Mutating a minibinder against ribosomal protein uS17

The target is the small ribosomal subunit protein uS17 from the Terrabacteria group.

Target sequence: MTFENRNNRKTLTGKVVSAQKTQKTIIVEVDRYKKHLLYGKRFKKTKRYAVHDEAQVAKVNDMVMIMETRPLSKTKHFRLYQVLSTASDVEKEAK

Starting binder: SMRLRRIIRKAREIAREDDLLVIYQRLRELVREARRAGMSPRVIRALRESLFFFIRYGQDAPEILRELIERLERIEAEEQ

The predicted pose of the binder on its target:
């Protein structure tokens, strides 16, 4: 890793579907909007990620941005980057 | 109209962004701008739907924004 080059940090958006507070881990569903070239229709593909939430700020049903990090465990390679939307935030944006 | 052309121009600028957080913030601002400008319900719906789609499918941002721009251009052509 070069000190001045931080390319390759992947970010994703998704929905929190569970929170495991004893392990500071949330499960985030990340959807892809795939286009099937043969049929011309789009298909949803969903992948679940175990995501580290150090500050334990994300709640179930929050929409979040997650960022790739060095492996924190065999399955946990992402951390919470930012909460994008909650039910409260949607209501405030309507005004 | 000039207001819709401005909205389309900004959507194109957003489509050039690499940073998903910046895209999110600018899409939110574009929805607010369109509301303040009194844009038609069709325009507002297109922007809001694209924002919600982006929140769910952020990895597909380039395609989402391209489709948003095409939708807005179609609205512009139909309102002439």
């Amino acid at each position: 890793m070069t000190f001045e080059n931080r390319n390759n940090r992947k970010t994703l958006t998704g929905k929190v579907v569970s929170a495991q507070k004893t392990q500071k881990t949330i499960i985030v569903e990340v959807d892809r909007y795939k286009k099937h070239l043969l049929y011309g229709k789009r298909f949803k593909k969903t992948k679940r990620y175990a995501v580290h939430d150090e500050a334990q700020v994300a709640k179930v049903n929050d929409m979040v941005m997650i960022m790739e990090t060095r492996p924190l465990s065999k399955t946990k390679h992402f951390r919470l980057y930012q909460v994008l939307s909650t039910a409260s935030d949607v209501e405030k944006e309507a005004k | 109209s000039m207001r819709l052309r401005r909205i389309i121009r900004k959507a194109r600028e957003i489509a050039r962004e690499d940073d998903l957080l910046v895209i999110y913030q600018r899409l939110r601002e574009l929805v607010r701008e369109a509301r303040r400008a009194g844009m038609s319900p069709r325009v507002i719906r297109a922007l809001r739907e694209s924002l919600f789609f982006f929140i769910r499918y952020g990895q597909d941002a380039p395609e989402i924004l391209r489709e948003l721009i095409e939708r807005l251009e179609r609205i512009e052509a139909e309102e002439q």

None of these binders has been made or tested, and all structures and binding effects are computed predictions.

Problem. How do L20W and L21E, both in the binder's second helix, affect the starting design?

Solution. Predicted binding is greatly reduced, and the starting design remains the incumbent. Binder Leu20 lies against target Thr11 and Met65, and Leu21 against Met65 and Gln82. The mutant cannot be placed reliably on the target. Added bulk or a charge beside the nonpolar Met65 could each be responsible.

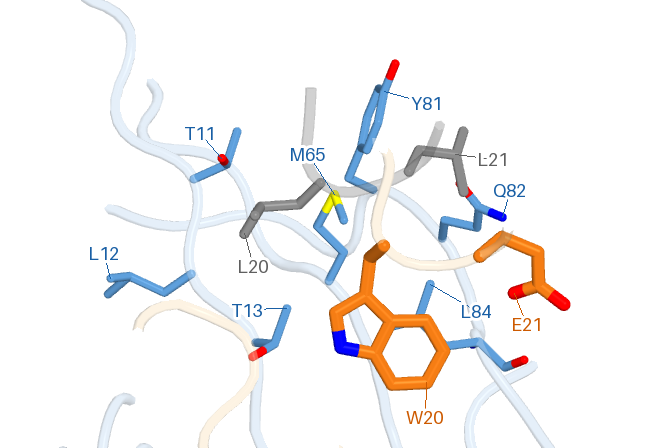
L20W and L21E near target Thr11, Met65 and Gln82, with old side chains gray, new ones orange and target residues blue. Dashes in these pictures mark polar contacts in a single prediction; the text counts only contacts that most of the models share.

Problem. What does F53M do in the binder's third helix?

Solution. It is predicted to be helpful, and this mutant becomes the incumbent. Methionine touches target Tyr33 just as phenylalanine did. Elsewhere, binder Ile55 reaches target Leu84, while Leu21 loses Gln82. The flexible side chain may let the helix settle differently, although the contacts offer no clear cause.

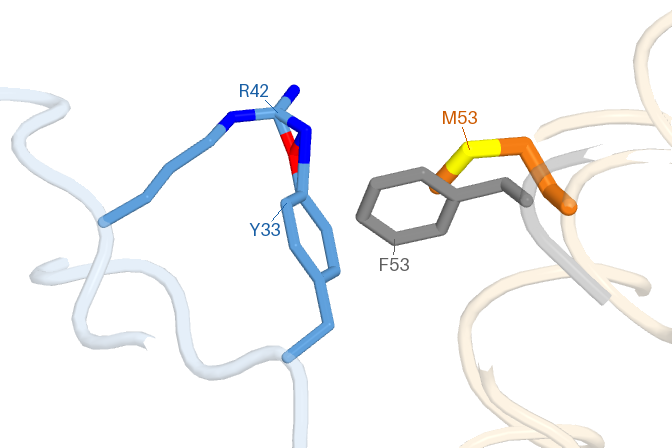
F53M with target Tyr33 and Arg42.

Problem. How does a mutant with R48Y and L51K, in the same helix, compare?

Solution. It scores below the incumbent and is dropped. Binder Arg48 hydrogen-bonds to the backbone of Glu93, near the target's C-terminus, whereas tyrosine only rests against that residue. Position 51 has no lasting target contact as leucine or lysine. The lost hydrogen bond may matter, but so may putting a charge in place of a leucine within the binder.

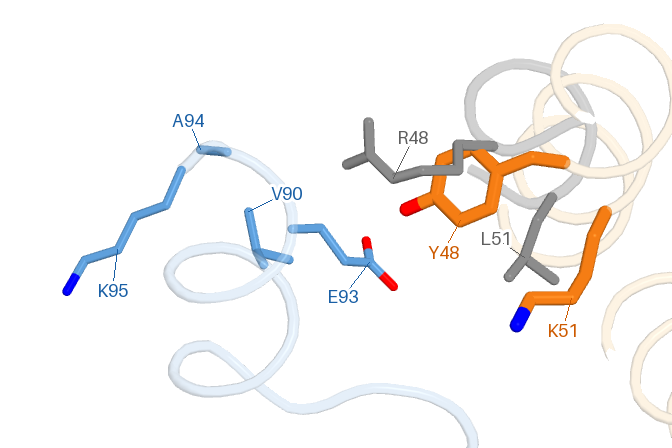
R48Y and L51K with target Val90, Glu93, Ala94 and Lys95.

Problem. What follows from Y24W in the second helix and E67D in the fourth?

Solution. The pair is predicted to stabilize the complex, and both mutations pass into the new incumbent. Binder Tyr24 touched target Leu84 and hydrogen-bonded to its backbone. Tryptophan gives up that bond but covers both Gln82 and Leu84, and binder Leu21 regains Gln82. Asp67 forms a salt bridge with target Arg42, where Glu67 had no steady partner in the incumbent. Either the broader ring or the charge pair could supply the gain.

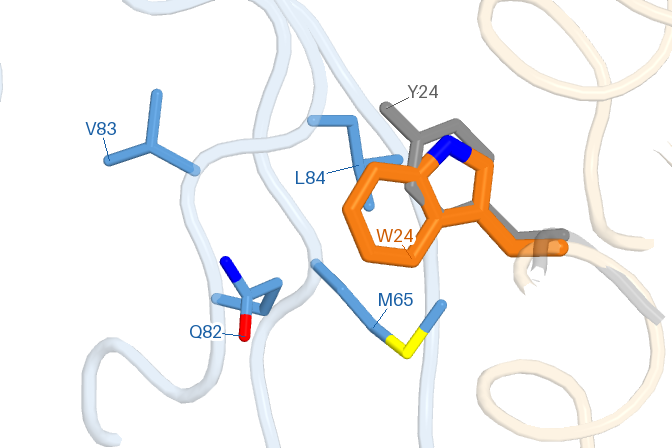
Y24W with target Met65, Gln82, Val83 and Leu84.

Problem. What happens with R48Q in the third helix and G58T in the loop after it?

Solution. The result is a large predicted loss, so neither is kept. In the incumbent, binder Arg48 makes a salt bridge and a hydrogen bond with target Glu93, and the backbone of Gly58 bonds to target Thr13. No dependable arrangement emerges for the mutant. Glutamine lacks the charge for the bridge, and branched threonine may crowd the loop.

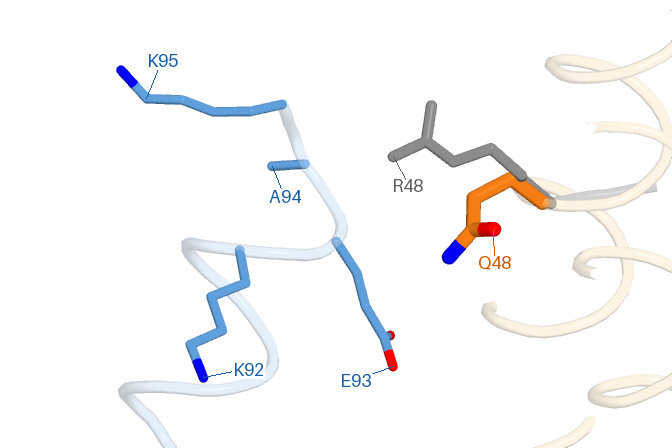
R48Q with target Lys92, Glu93, Ala94 and Lys95.

Problem. How does the binder respond to W24L together with R56V, at the end of the third helix?

Solution. This mutant scores far below the incumbent, and its position on the target is uncertain. Binder Trp24 had covered target Gln82 and Leu84, while Arg56 lay along Met63, close to the similarly charged Lys44. Valine would remove that possible repulsion, but both replacements are smaller and plausibly leave target surface uncovered.

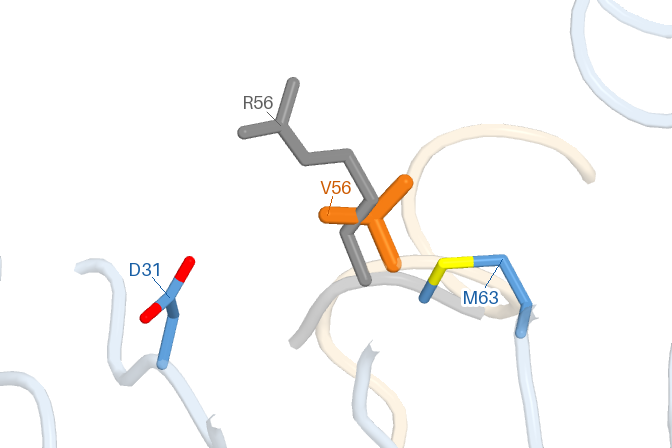
R56V with target Asp31 and Met63.

Problem. What is the effect of R56K combined with the loop mutation Q59D?

Solution. Predicted binding is sharply reduced, and the incumbent stays. Binder Lys56 only grazes target Thr13, Asp31 and Met63, where arginine had rested on Met63. Asp59 gains a salt bridge and a backbone hydrogen bond with target Arg32, but lacks glutamine's contact with Leu12. Binder Tyr57 adds a hydrogen bond to target Tyr33, yet Met53 slips off that ring and Asp60 stops nestling against Arg32 and Tyr33. The new polar bonds apparently fail to offset the looser fit.

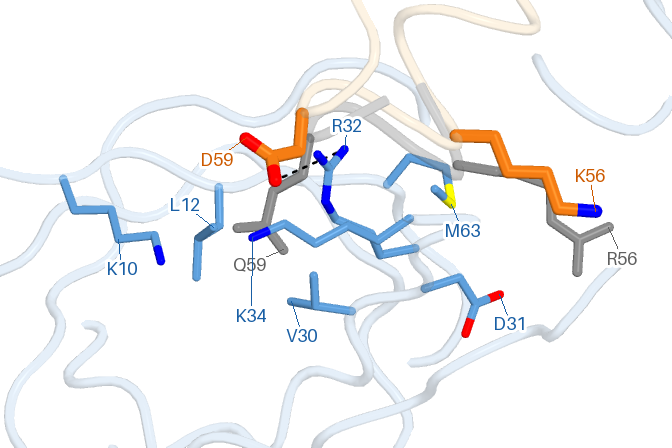
R56K and Q59D with target Leu12, Asp31, Arg32 and Met63.

Problem. What does the loop mutation G58Y do by itself?

Solution. It is predicted to be very harmful and is discarded. Binder Gly58 brings its backbone close enough to hydrogen-bond with Thr13 on a target strand, but with tyrosine no reliable complex is found. Glycine needs little room and allows unusual backbone angles. A requirement for either property would also fit the result with G58T.

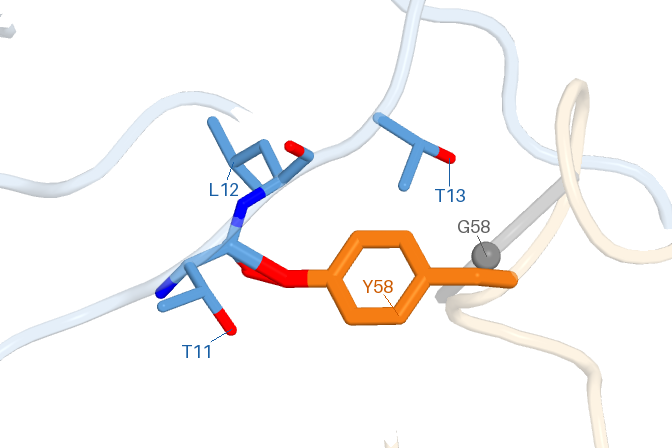
G58Y with target Thr11, Leu12 and Thr13.

Problem. How does Y57W, one residue earlier in the loop, fare?

Solution. It scores below the incumbent and is set aside. Like binder Tyr57, tryptophan lies against the target loop of Asp31, Arg32 and Tyr33, and it adds a hydrogen bond to the Arg32 backbone. Binder Arg56 also bonds to target Thr13, and Glu63 and Ile64 reach Tyr33, but the salt bridge from Asp67 to target Arg42 disappears. These mostly favorable changes do not readily explain the loss.

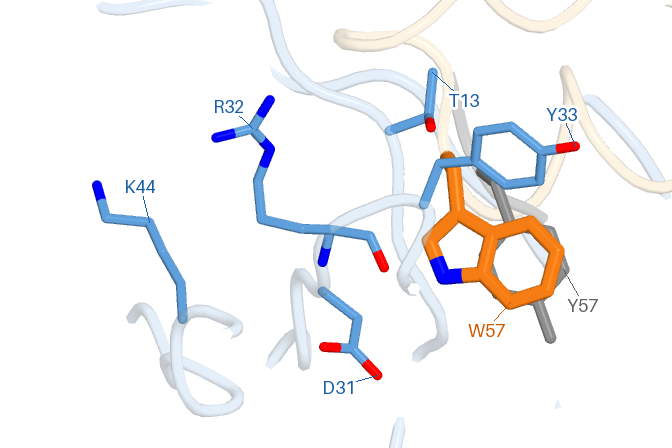
Y57W with target Asp31, Arg32 and Tyr33.

Problem. What comes of placing isoleucine in the second and third helices with L20I and R48I?

Solution. The pair is predicted to destabilize the complex severely, leaving the incumbent in place. Binder Leu20 had fitted against target Thr11 and Met65, and Arg48 had paired with Glu93. The mutant has no trustworthy placement. Isoleucine branches next to the backbone, which could spoil the fit at position 20, and it cannot make arginine's polar bonds at position 48.

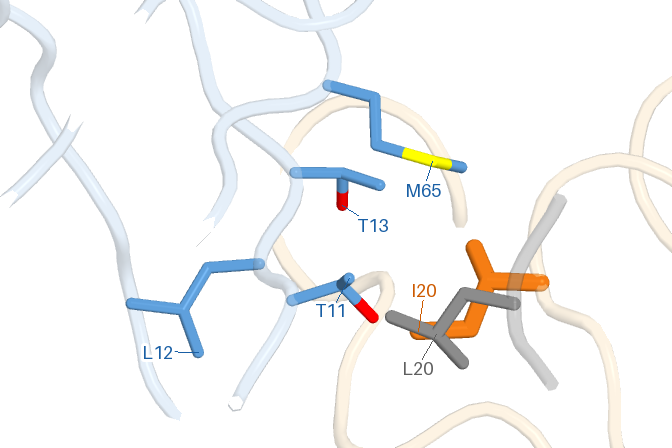
L20I with target Thr11, Leu12, Thr13 and Met65.

Problem. What happens when Y57D puts an acid in the binder's loop?

Solution. A large predicted loss follows, and Tyr57 is retained. Aspartate touches only target Tyr33, giving up Asp31 and Arg32. Binder Met53 loses Tyr33 and Asp60 fits less closely against Arg32, although Phe52 reaches target Val90 and Ala94 and Gln59 bonds to Thr13. A short acid probably covers too little of the target loop and may be repelled by Asp31. With tryptophan also a loss, the site seems to favor a ring of tyrosine's size.

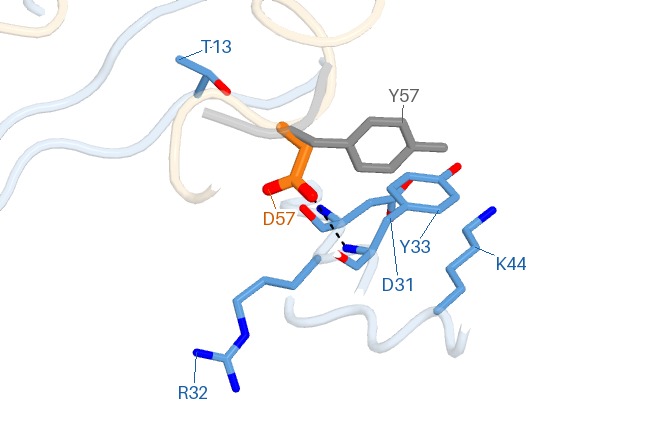
Y57D with target Asp31, Arg32 and Tyr33.

Problem. How do M39L, in a binder loop, and F52M, in the third helix, compare with the incumbent?

Solution. Predicted binding is essentially unchanged, and neither is adopted. Position 39 makes no regular target contact with either side chain. Met52 touches target Glu93, where Phe52 had no stable contact, and binder Arg56 is no longer near target Lys44. Such nonpolar swaps at or beyond the rim appear to matter little.

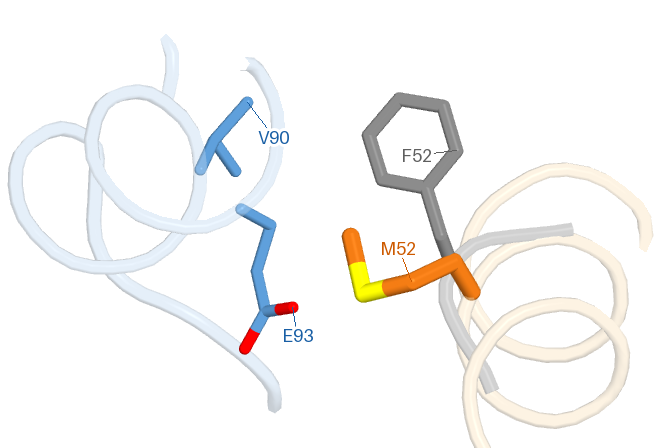
F52M with target Val90 and Glu93.

Problem. What results from M53F, which restores the original residue, together with I55M in the same helix?

Solution. Predicted binding is improved, and this mutant takes over as the incumbent. Binder Phe53 keeps the contact with target Tyr33. Met55 preserves the backbone hydrogen bond to Thr13 and the contacts with Met63 and Leu84, and extends to Ser85. Binder Phe54 now bonds to Thr13, while Arg56 leaves target Lys44 to lie against Lys15 and bond to the Glu29 backbone. Binder Gln59 loses Leu12, and Asp67 loses its bridge to Arg42. Methionine's longer reach is a plausible cause, especially as Phe53 earlier scored below Met53, but I55M is not tried alone.

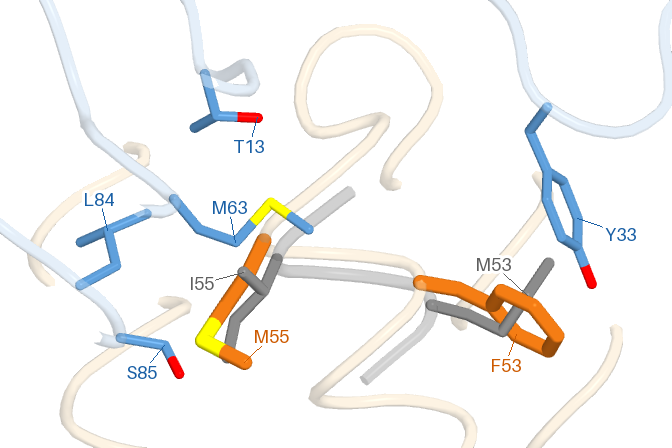
M53F and I55M with target Thr13, Tyr33, Met63, Leu84 and Ser85.

Problem. What does D60P do in the loop before the fourth helix?

Solution. This mutation is predicted to be strongly harmful and is not kept. Binder Asp60 sits against target Arg32 and Tyr33, with a salt bridge to the first and a hydrogen bond to the backbone of the second. Proline maintains none of these. Binder Leu20 also loses Thr11, Tyr57 loses Arg32, and Glu63 loses Tyr33. Removing the charge and stiffening the loop may both contribute.

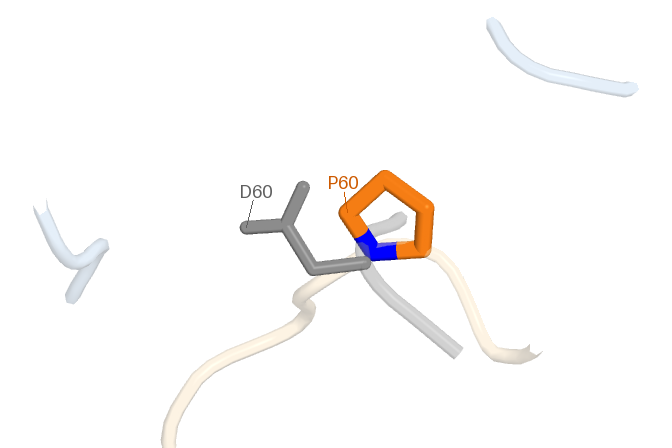
D60P, with the old binder laid onto the new pose and no target residue near enough to draw.

Problem. How does the loop respond to Y57R and Q59F?

Solution. The mutant scores far below the incumbent, which stands. Binder Arg57 still touches target Asp31 and Tyr33, but loses Arg32 and comes near the positive Arg42. Phe59 touches Arg32 as glutamine did. Binder Asp60 loses its salt bridge, Phe53 leaves Tyr33, and Arg56 loses its bond to the Glu29 backbone. The result fits a preference for tyrosine at position 57, though Q59F may share responsibility.

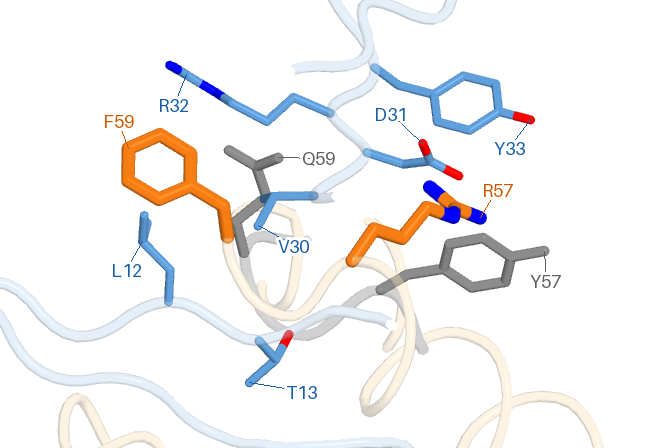
Y57R and Q59F with target Leu12, Asp31, Arg32 and Tyr33.

Problem. What is the effect of E49L in the third helix?

Solution. It is predicted to be harmless, with no clear gain, so the incumbent is kept. Neither glutamate nor leucine engages the target steadily at binder position 49, which probably explains the indifference.

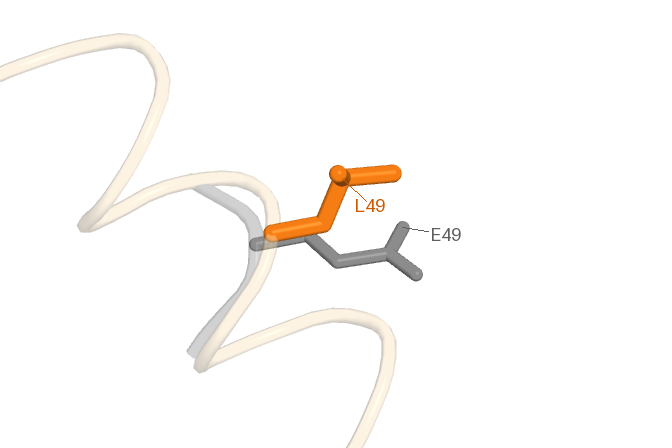
E49L, with no target residue near enough to draw.

The best design is the incumbent carrying Y24W, I55M and E67D, with position 53 back to phenylalanine. It scores far above the starting design, and its interface is modelled with confidence.

Final binder: SMRLRRIIRKAREIAREDDLLVIWQRLRELVREARRAGMSPRVIRALRESLFFFMRYGQDAPEILRDLIERLERIEAEEQ

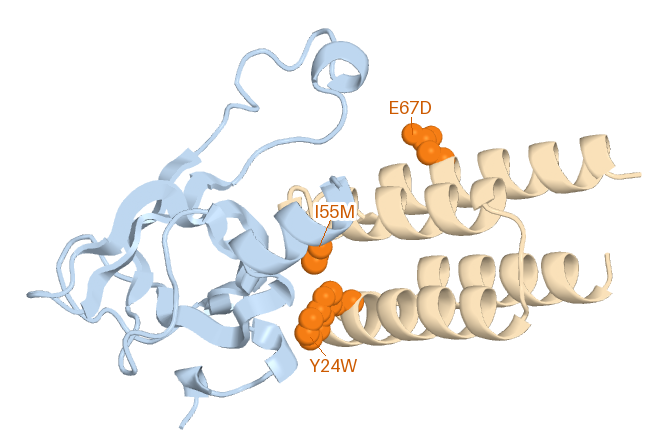
The final complex, with the target pale blue, the binder pale orange and side chains that differ from the start as orange spheres.

The predictions favor nonpolar cover for the target's strands. Binder Leu20 and Leu21 meet target Met65, a broad ring at position 24 spans Gln82 and Leu84, and a long, flexible side chain at 55 reaches Met63, Leu84 and Ser85. The backbones of binder residues 54, 55 and 58 hydrogen-bond to target Thr13, and Arg56 pairs with Glu29 and Asp31. At the target loop from Asp31 to Lys34, the models favor tyrosine at binder position 57, phenylalanine or methionine at 53 against Tyr33, and aspartates at 60 and 67 facing Arg32 and Lys34.

The clearest things to avoid, supported by single mutations, are bulk at Gly58, tryptophan or aspartate in place of Tyr57, and proline at 60. Replacing Leu20, Leu21, Arg48, Arg56 or Gln59, or shrinking Trp24, also accompanies predicted losses, but only in paired mutations. Positions 39, 49 and 52 appear to tolerate the changes tried.